Tuning a minibinder against a PIN domain protein

The starting design is a 68-residue minibinder that lays its first helix against the target, with a little support from its second. The target is a PIN domain-containing protein from unclassified Betaproteobacteria.

Target sequence: MPPALVLDCSVALAWYLEGESTDFTDSLLHAIPRLEIWVPTIWVLEFSNALFAAERRRRISAAERAQIVGQASLHSLNVDPHVMSLRQADEMSGQHNLTPYDAAYFELAQRRRLPLATLDAALVKAARAAKLPLLTDSSLFPEK

Starting design: SALEIEKKEKFVELYDAGAEVRKLKKEKKEAGGVNAEDYQRQIDALNAIMAKLEAELRVLQVQIEAAQ

Binder residues Phe11, Val12 and Tyr15 sit on a largely nonpolar patch that includes target Trp15, Leu29, Pro33 and Leu74, and charged side chains make polar contacts around it. Every structure and outcome here comes from computation, with nothing measured in a laboratory. Each step mutates the best binder so far, called the reference. Residues belong to the binder unless marked as the target's.

Step 1. What does p.Lys26Tyr do, given that Lys26 forms a salt bridge with target Glu18?

Prediction: Computed binding goes down. Tyrosine finds no lasting contact, so the loss of the charge pair is the likely cost.

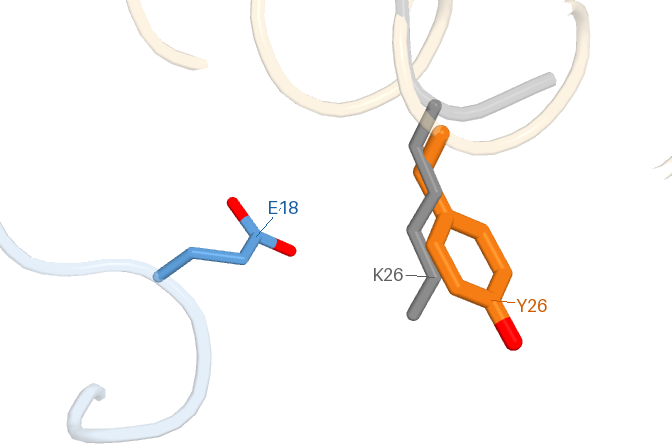
Close-up of p.Lys26Tyr with target Glu18, showing the old side chain in gray, the new one in orange and the target residue in blue. These views use one predicted model apiece and draw its polar contacts as dashes; the text counts only contacts that most of the models share.

Step 2. Glu54, on the second helix, only grazes target Gln71. How does the charge reversal p.Glu54Arg fare?

Prediction: It is expected to hurt. The binder can no longer be placed reliably, so contacts cannot explain why.

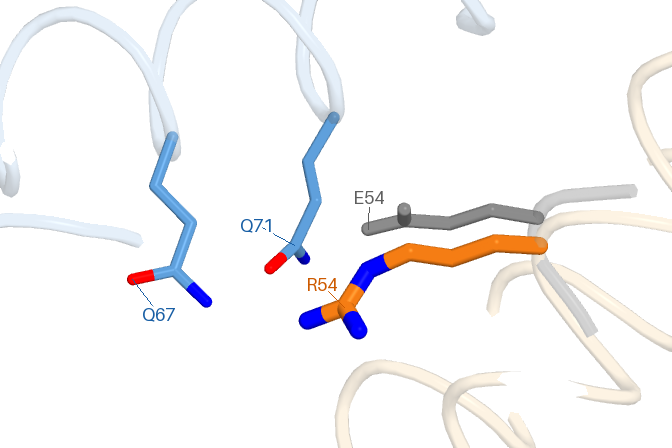
The p.Glu54Arg mutation with target Gln67 and Gln71.

Step 3. Met50, also on the second helix, brushes target Gln67 and Gln71. What follows from p.Met50Leu?

Prediction: Predicted binding is improved, and this design becomes the reference. Leu50 remains at the fringe, near target Gln71, and its slight contact does not account for the gain.

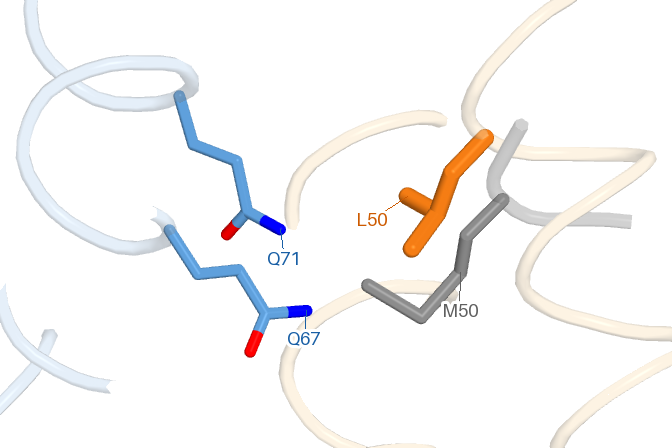
The p.Met50Leu mutation with target Gln67 and Gln71.

Step 4. Asp16 hydrogen-bonds to target His30. What happens with p.Asp16Val?

Prediction: The mutation is expected to hurt. Valine hardly reaches the histidine and has no polar group to replace the hydrogen bond, which probably explains the loss.

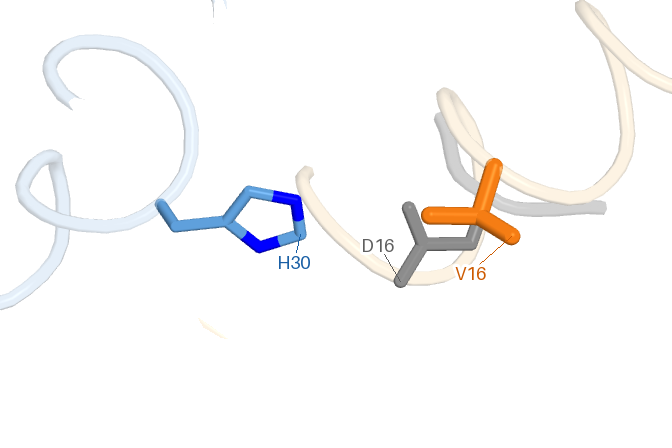
The p.Asp16Val mutation with target His30.

Step 5. Lys26 lies against target Glu18 and pairs with its charge. What is the effect of p.Lys26Glu?

Prediction: Predicted binding is reduced. Two negative groups now sit close together, and several contacts elsewhere rearrange. Together with the tyrosine result, this suggests that the positive charge matters.

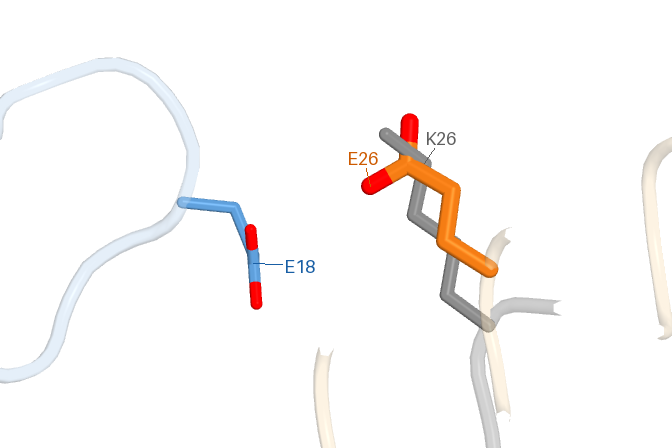
The p.Lys26Glu mutation with target Glu18.

Step 6. Tyr15 rests on target Trp15, Tyr16 and Leu29, and hydrogen-bonds to that tryptophan's backbone. What does p.Tyr15Ile do?

Prediction: Computed binding goes up, and Ile15 is carried forward. It loses both interactions with the tryptophan but keeps target Tyr16 and Leu29. Meanwhile Phe11 gains target Ile32 and Val12 gains target Leu29, so the smaller side chain may let the helix settle more snugly.

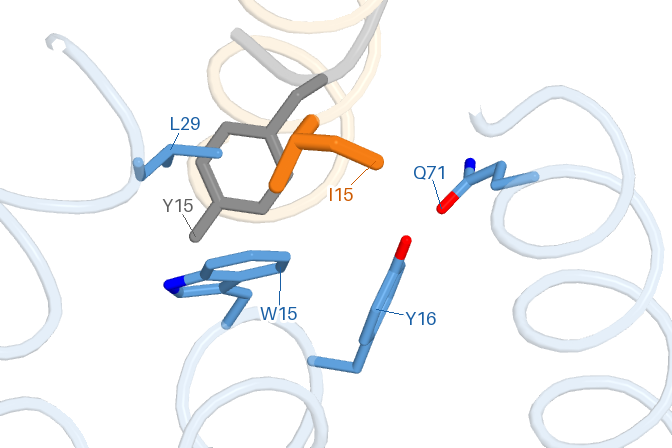
The p.Tyr15Ile mutation with target Trp15, Tyr16, Leu29 and Gln71.

Step 7. Glu9 leans on target Pro33, Gly18 grazes target Gln71, and Leu50 skims target Gln67 and Gln71. What comes of combining p.Glu9Pro, p.Gly18Ala and p.Leu50Met?

Prediction: The combination is expected to help, and all three mutations enter the reference. Their own contacts change little, while Glu4 and Lys7 gain hydrogen bonds to target Ser76. Alanine favors a helix more than glycine does, which could contribute, but no single mutation can be credited.

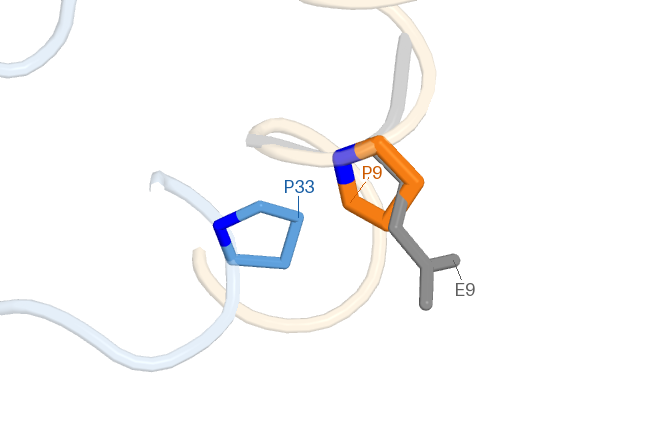
The p.Glu9Pro mutation with target Pro33.

Step 8. Leu14 sits against target Gln71. How does p.Leu14Phe fare?

Prediction: Computed binding goes down sharply. The ring still meets the glutamine, but the binder shifts, and Lys8 loses target Ile32 and its hydrogen bond to the backbone of target Leu35. A rigid ring seems too bulky for the original fit.

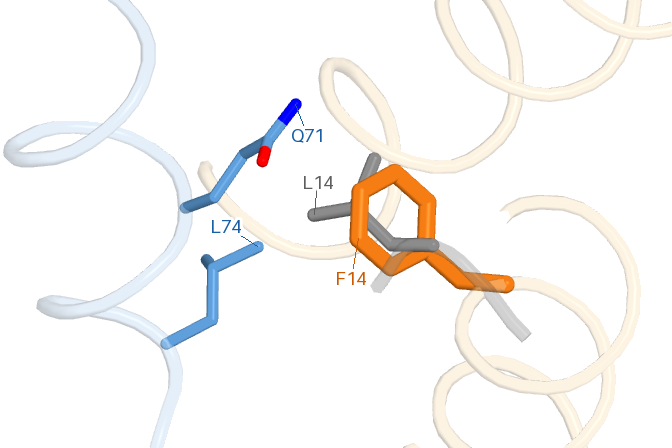
The p.Leu14Phe mutation with target Gln71 and Leu74.

Step 9. Lys7 hydrogen-bonds to target Ser76 and the backbone of target Leu74. What follows from p.Lys7Ala?

Prediction: Predicted binding is reduced. Alanine only just reaches the serine, and Glu4 loses its bond there too. This small polar network apparently depends on a long hydrogen-bond donor.

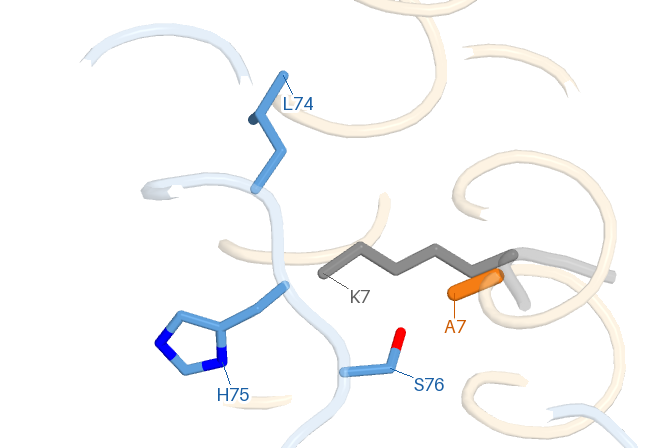
The p.Lys7Ala mutation with target Leu74, His75 and Ser76.

Step 10. Phe11 nestles against target Ile32, Leu74 and His75. What happens with p.Phe11Trp?

Prediction: It is expected to hurt. Tryptophan keeps those partners, adds target Trp15 and Leu29, and bonds to the backbone of target Gln71, but Lys8 loses its salt bridge to target Glu36. The larger ring may strain the fit despite touching more.

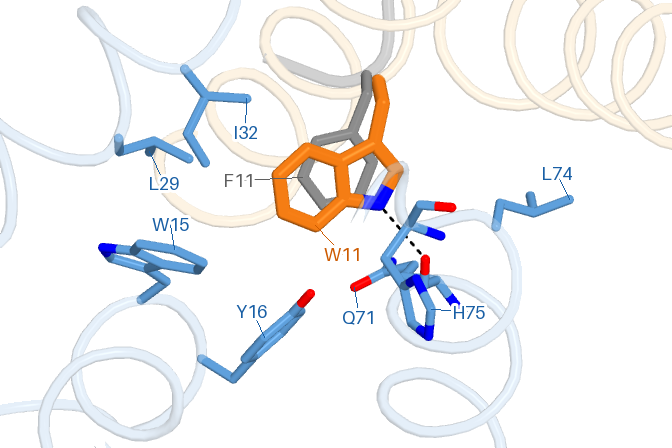
The p.Phe11Trp mutation with target Trp15, Leu29, Ile32, Gln71, Leu74 and His75.

Step 11. Arg58, on the second helix, has only glancing contact with target Leu74. What does p.Arg58Phe do?

Prediction: Predicted binding is essentially unchanged, and the reference keeps arginine. Phenylalanine makes equally little contact, probably too little for its nonpolar surface to matter.

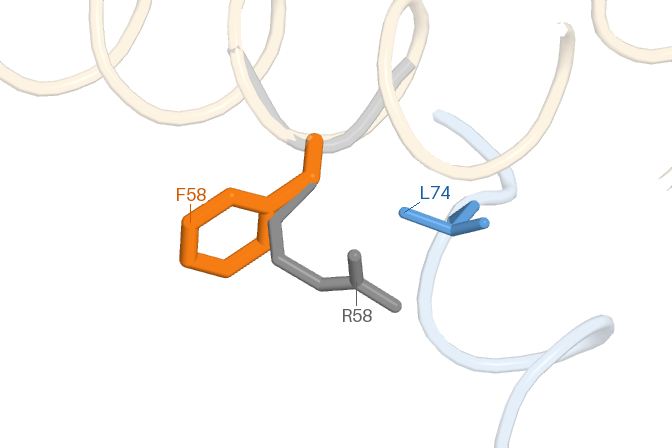
The p.Arg58Phe mutation with target Leu74.

Step 12. Ile15 contacts target Tyr16 and Leu29. What is the effect of restoring tyrosine with p.Ile15Tyr?

Prediction: Predicted binding is greatly reduced. Tyrosine regains its bond to the backbone of target Trp15, while Arg22 loses its own bond there and Val12 parts from target Ile32. As in step 6, the compact side chain appears to suit its neighbors better.

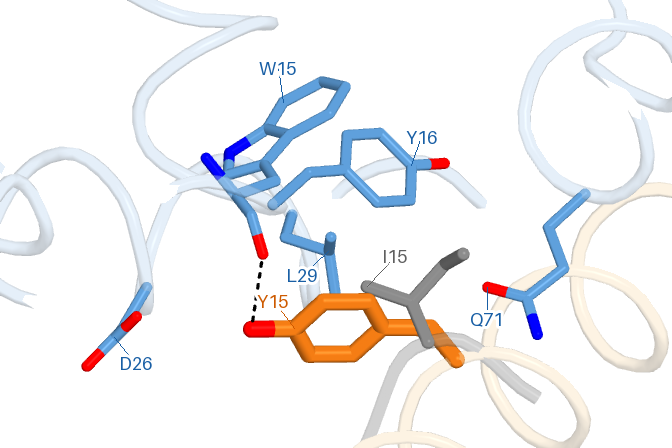
The p.Ile15Tyr mutation with target Trp15, Tyr16 and Leu29.

Step 13. With Phe11 resting on target Ile32, Leu74 and His75, how does p.Phe11Asn fare?

Prediction: Computed binding goes down steeply. Asparagine hydrogen-bonds to target His75 and the backbone of target Leu74, but positions 8, 11 and 12 all lose target Ile32. The new bonds seem a poor substitute for nonpolar packing.

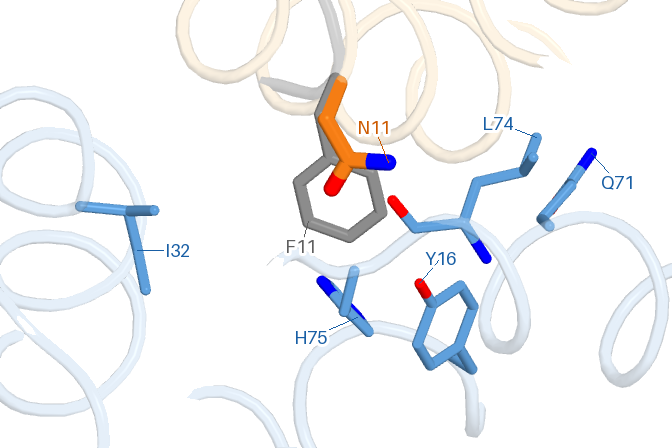
The p.Phe11Asn mutation with target Ile32, Leu74 and His75.

Step 14. Lys7 bonds to target Leu74 and Ser76, and Asp16 to target His30. Lys8 lies across target Ile32 and Pro33, bonds to the backbone of target Leu35 and pairs with target Glu36. What comes of combining p.Lys7Arg, p.Lys8Leu and p.Asp16Leu?

Prediction: Together they are expected to hurt badly. Arg7 preserves its position's hydrogen bonds. Leu8 still covers target Ile32 and Pro33, and Leu16 meets target Leu29 and His30, but neither keeps the polar bonds. Those losses are a plausible cause, although the mutations cannot be judged separately.

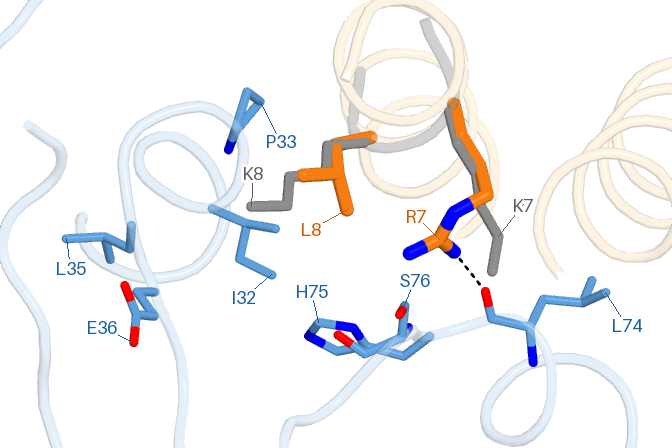
The p.Lys8Leu and p.Lys7Arg mutations with target Ile32, Pro33, Leu35, Glu36, Leu74 and Ser76.

Step 15. Glu4 hydrogen-bonds to target Ser76. What follows from p.Glu4Met?

Prediction: Computed binding holds about level, so Glu4 stays. Methionine rests against the serine, suggesting that either kind of contact serves at this edge.

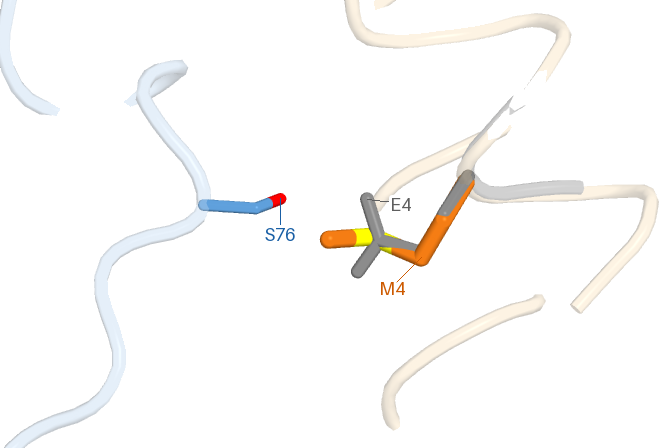
The p.Glu4Met mutation with target Ser76.

Step 16. Val12 sits among target Leu29, His30, Ile32 and Pro33. What does p.Val12Phe do?

Prediction: Predicted binding is severely reduced. No dependable bound arrangement emerges, so the new contacts are unknown. The space that holds valine probably cannot take an aromatic ring.

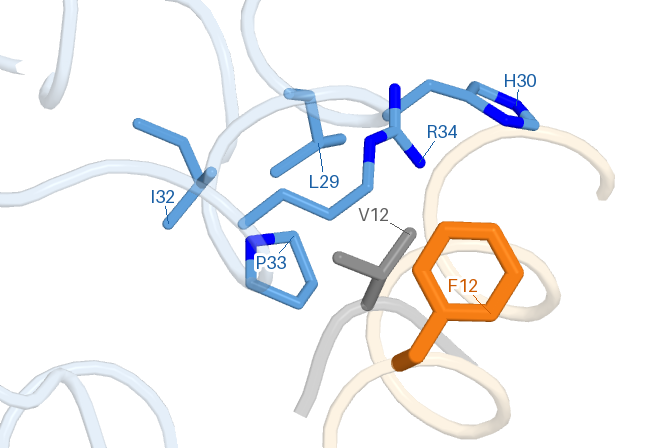
The p.Val12Phe mutation with target Leu29, His30, Ile32 and Pro33.

Step 17. Leu14 lies against target Gln71. What happens with p.Leu14Met?

Prediction: It is expected to make little difference, and leucine is retained. Methionine touches both target Gln71 and Leu74, and the second helix gains contacts with them too. Its flexibility may let it fit where phenylalanine does not.

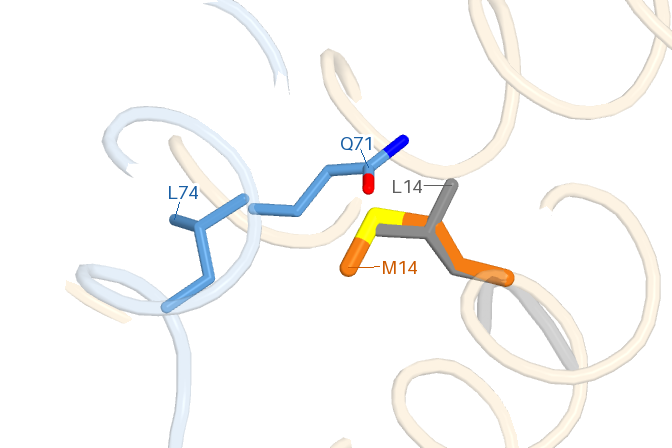
The p.Leu14Met mutation with target Gln71 and Leu74.

Step 18. Met50 lightly brushes target Gln67 and Gln71. What is the effect of p.Met50Ala?

Prediction: Predicted binding is about unchanged, and the reference stands. Alanine makes no persistent contact, while Glu54 gains a hydrogen bond to target Gln71. Methionine seems to contribute little directly.

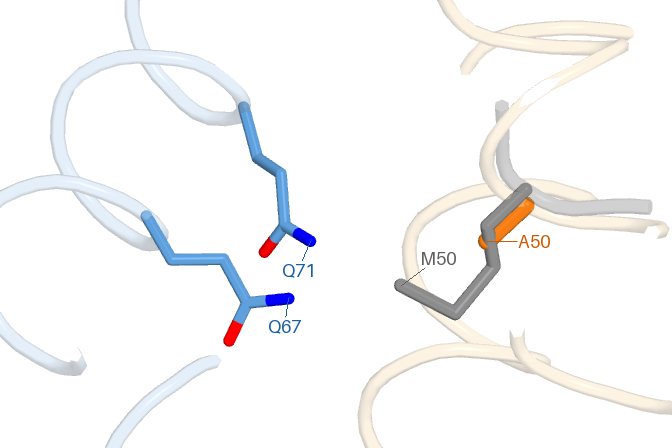
The p.Met50Ala mutation with target Gln67 and Gln71.

The best design overall is the reference from step 7, which carries p.Glu9Pro, p.Tyr15Ile and p.Gly18Ala, with position 50 back at methionine. Its predicted binding is much better than that of the starting design, and its interface is modelled with confidence.

Final design: SALEIEKKPKFVELIDAAAEVRKLKKEKKEAGGVNAEDYQRQIDALNAIMAKLEAELRVLQVQIEAAQ

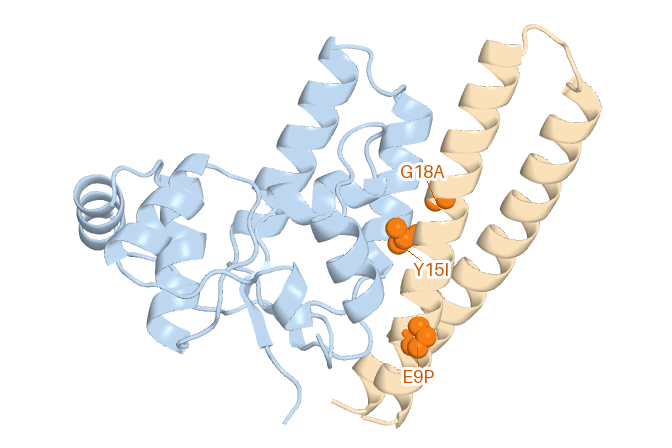
The whole final complex, with the target in pale blue, the binder in pale orange and the side chains that differ from the start as orange spheres.

For this target, the predictions favor a first helix with a closely sized nonpolar center. That means phenylalanine at 11 against target Ile32, Leu74 and His75, a small valine at 12, leucine or methionine at 14, and isoleucine at 15 against target Tyr16 and Leu29. Pro9 and Ala18 are supported only as part of a combination.

Around that center, they favor a long donor at 7 for target Leu74 and Ser76, aspartate at 16 for target His30, and a positive charge at 26 for target Glu18. Lys8 near target Glu36 looks worth keeping, though it is never changed alone. Positions 4, 50 and 58 are more tolerant. The predictions argue against aromatic rings at 12, 14 or 15, tryptophan or asparagine at 11, arginine at 54, and stripping the polar groups from 7, 16 or 26.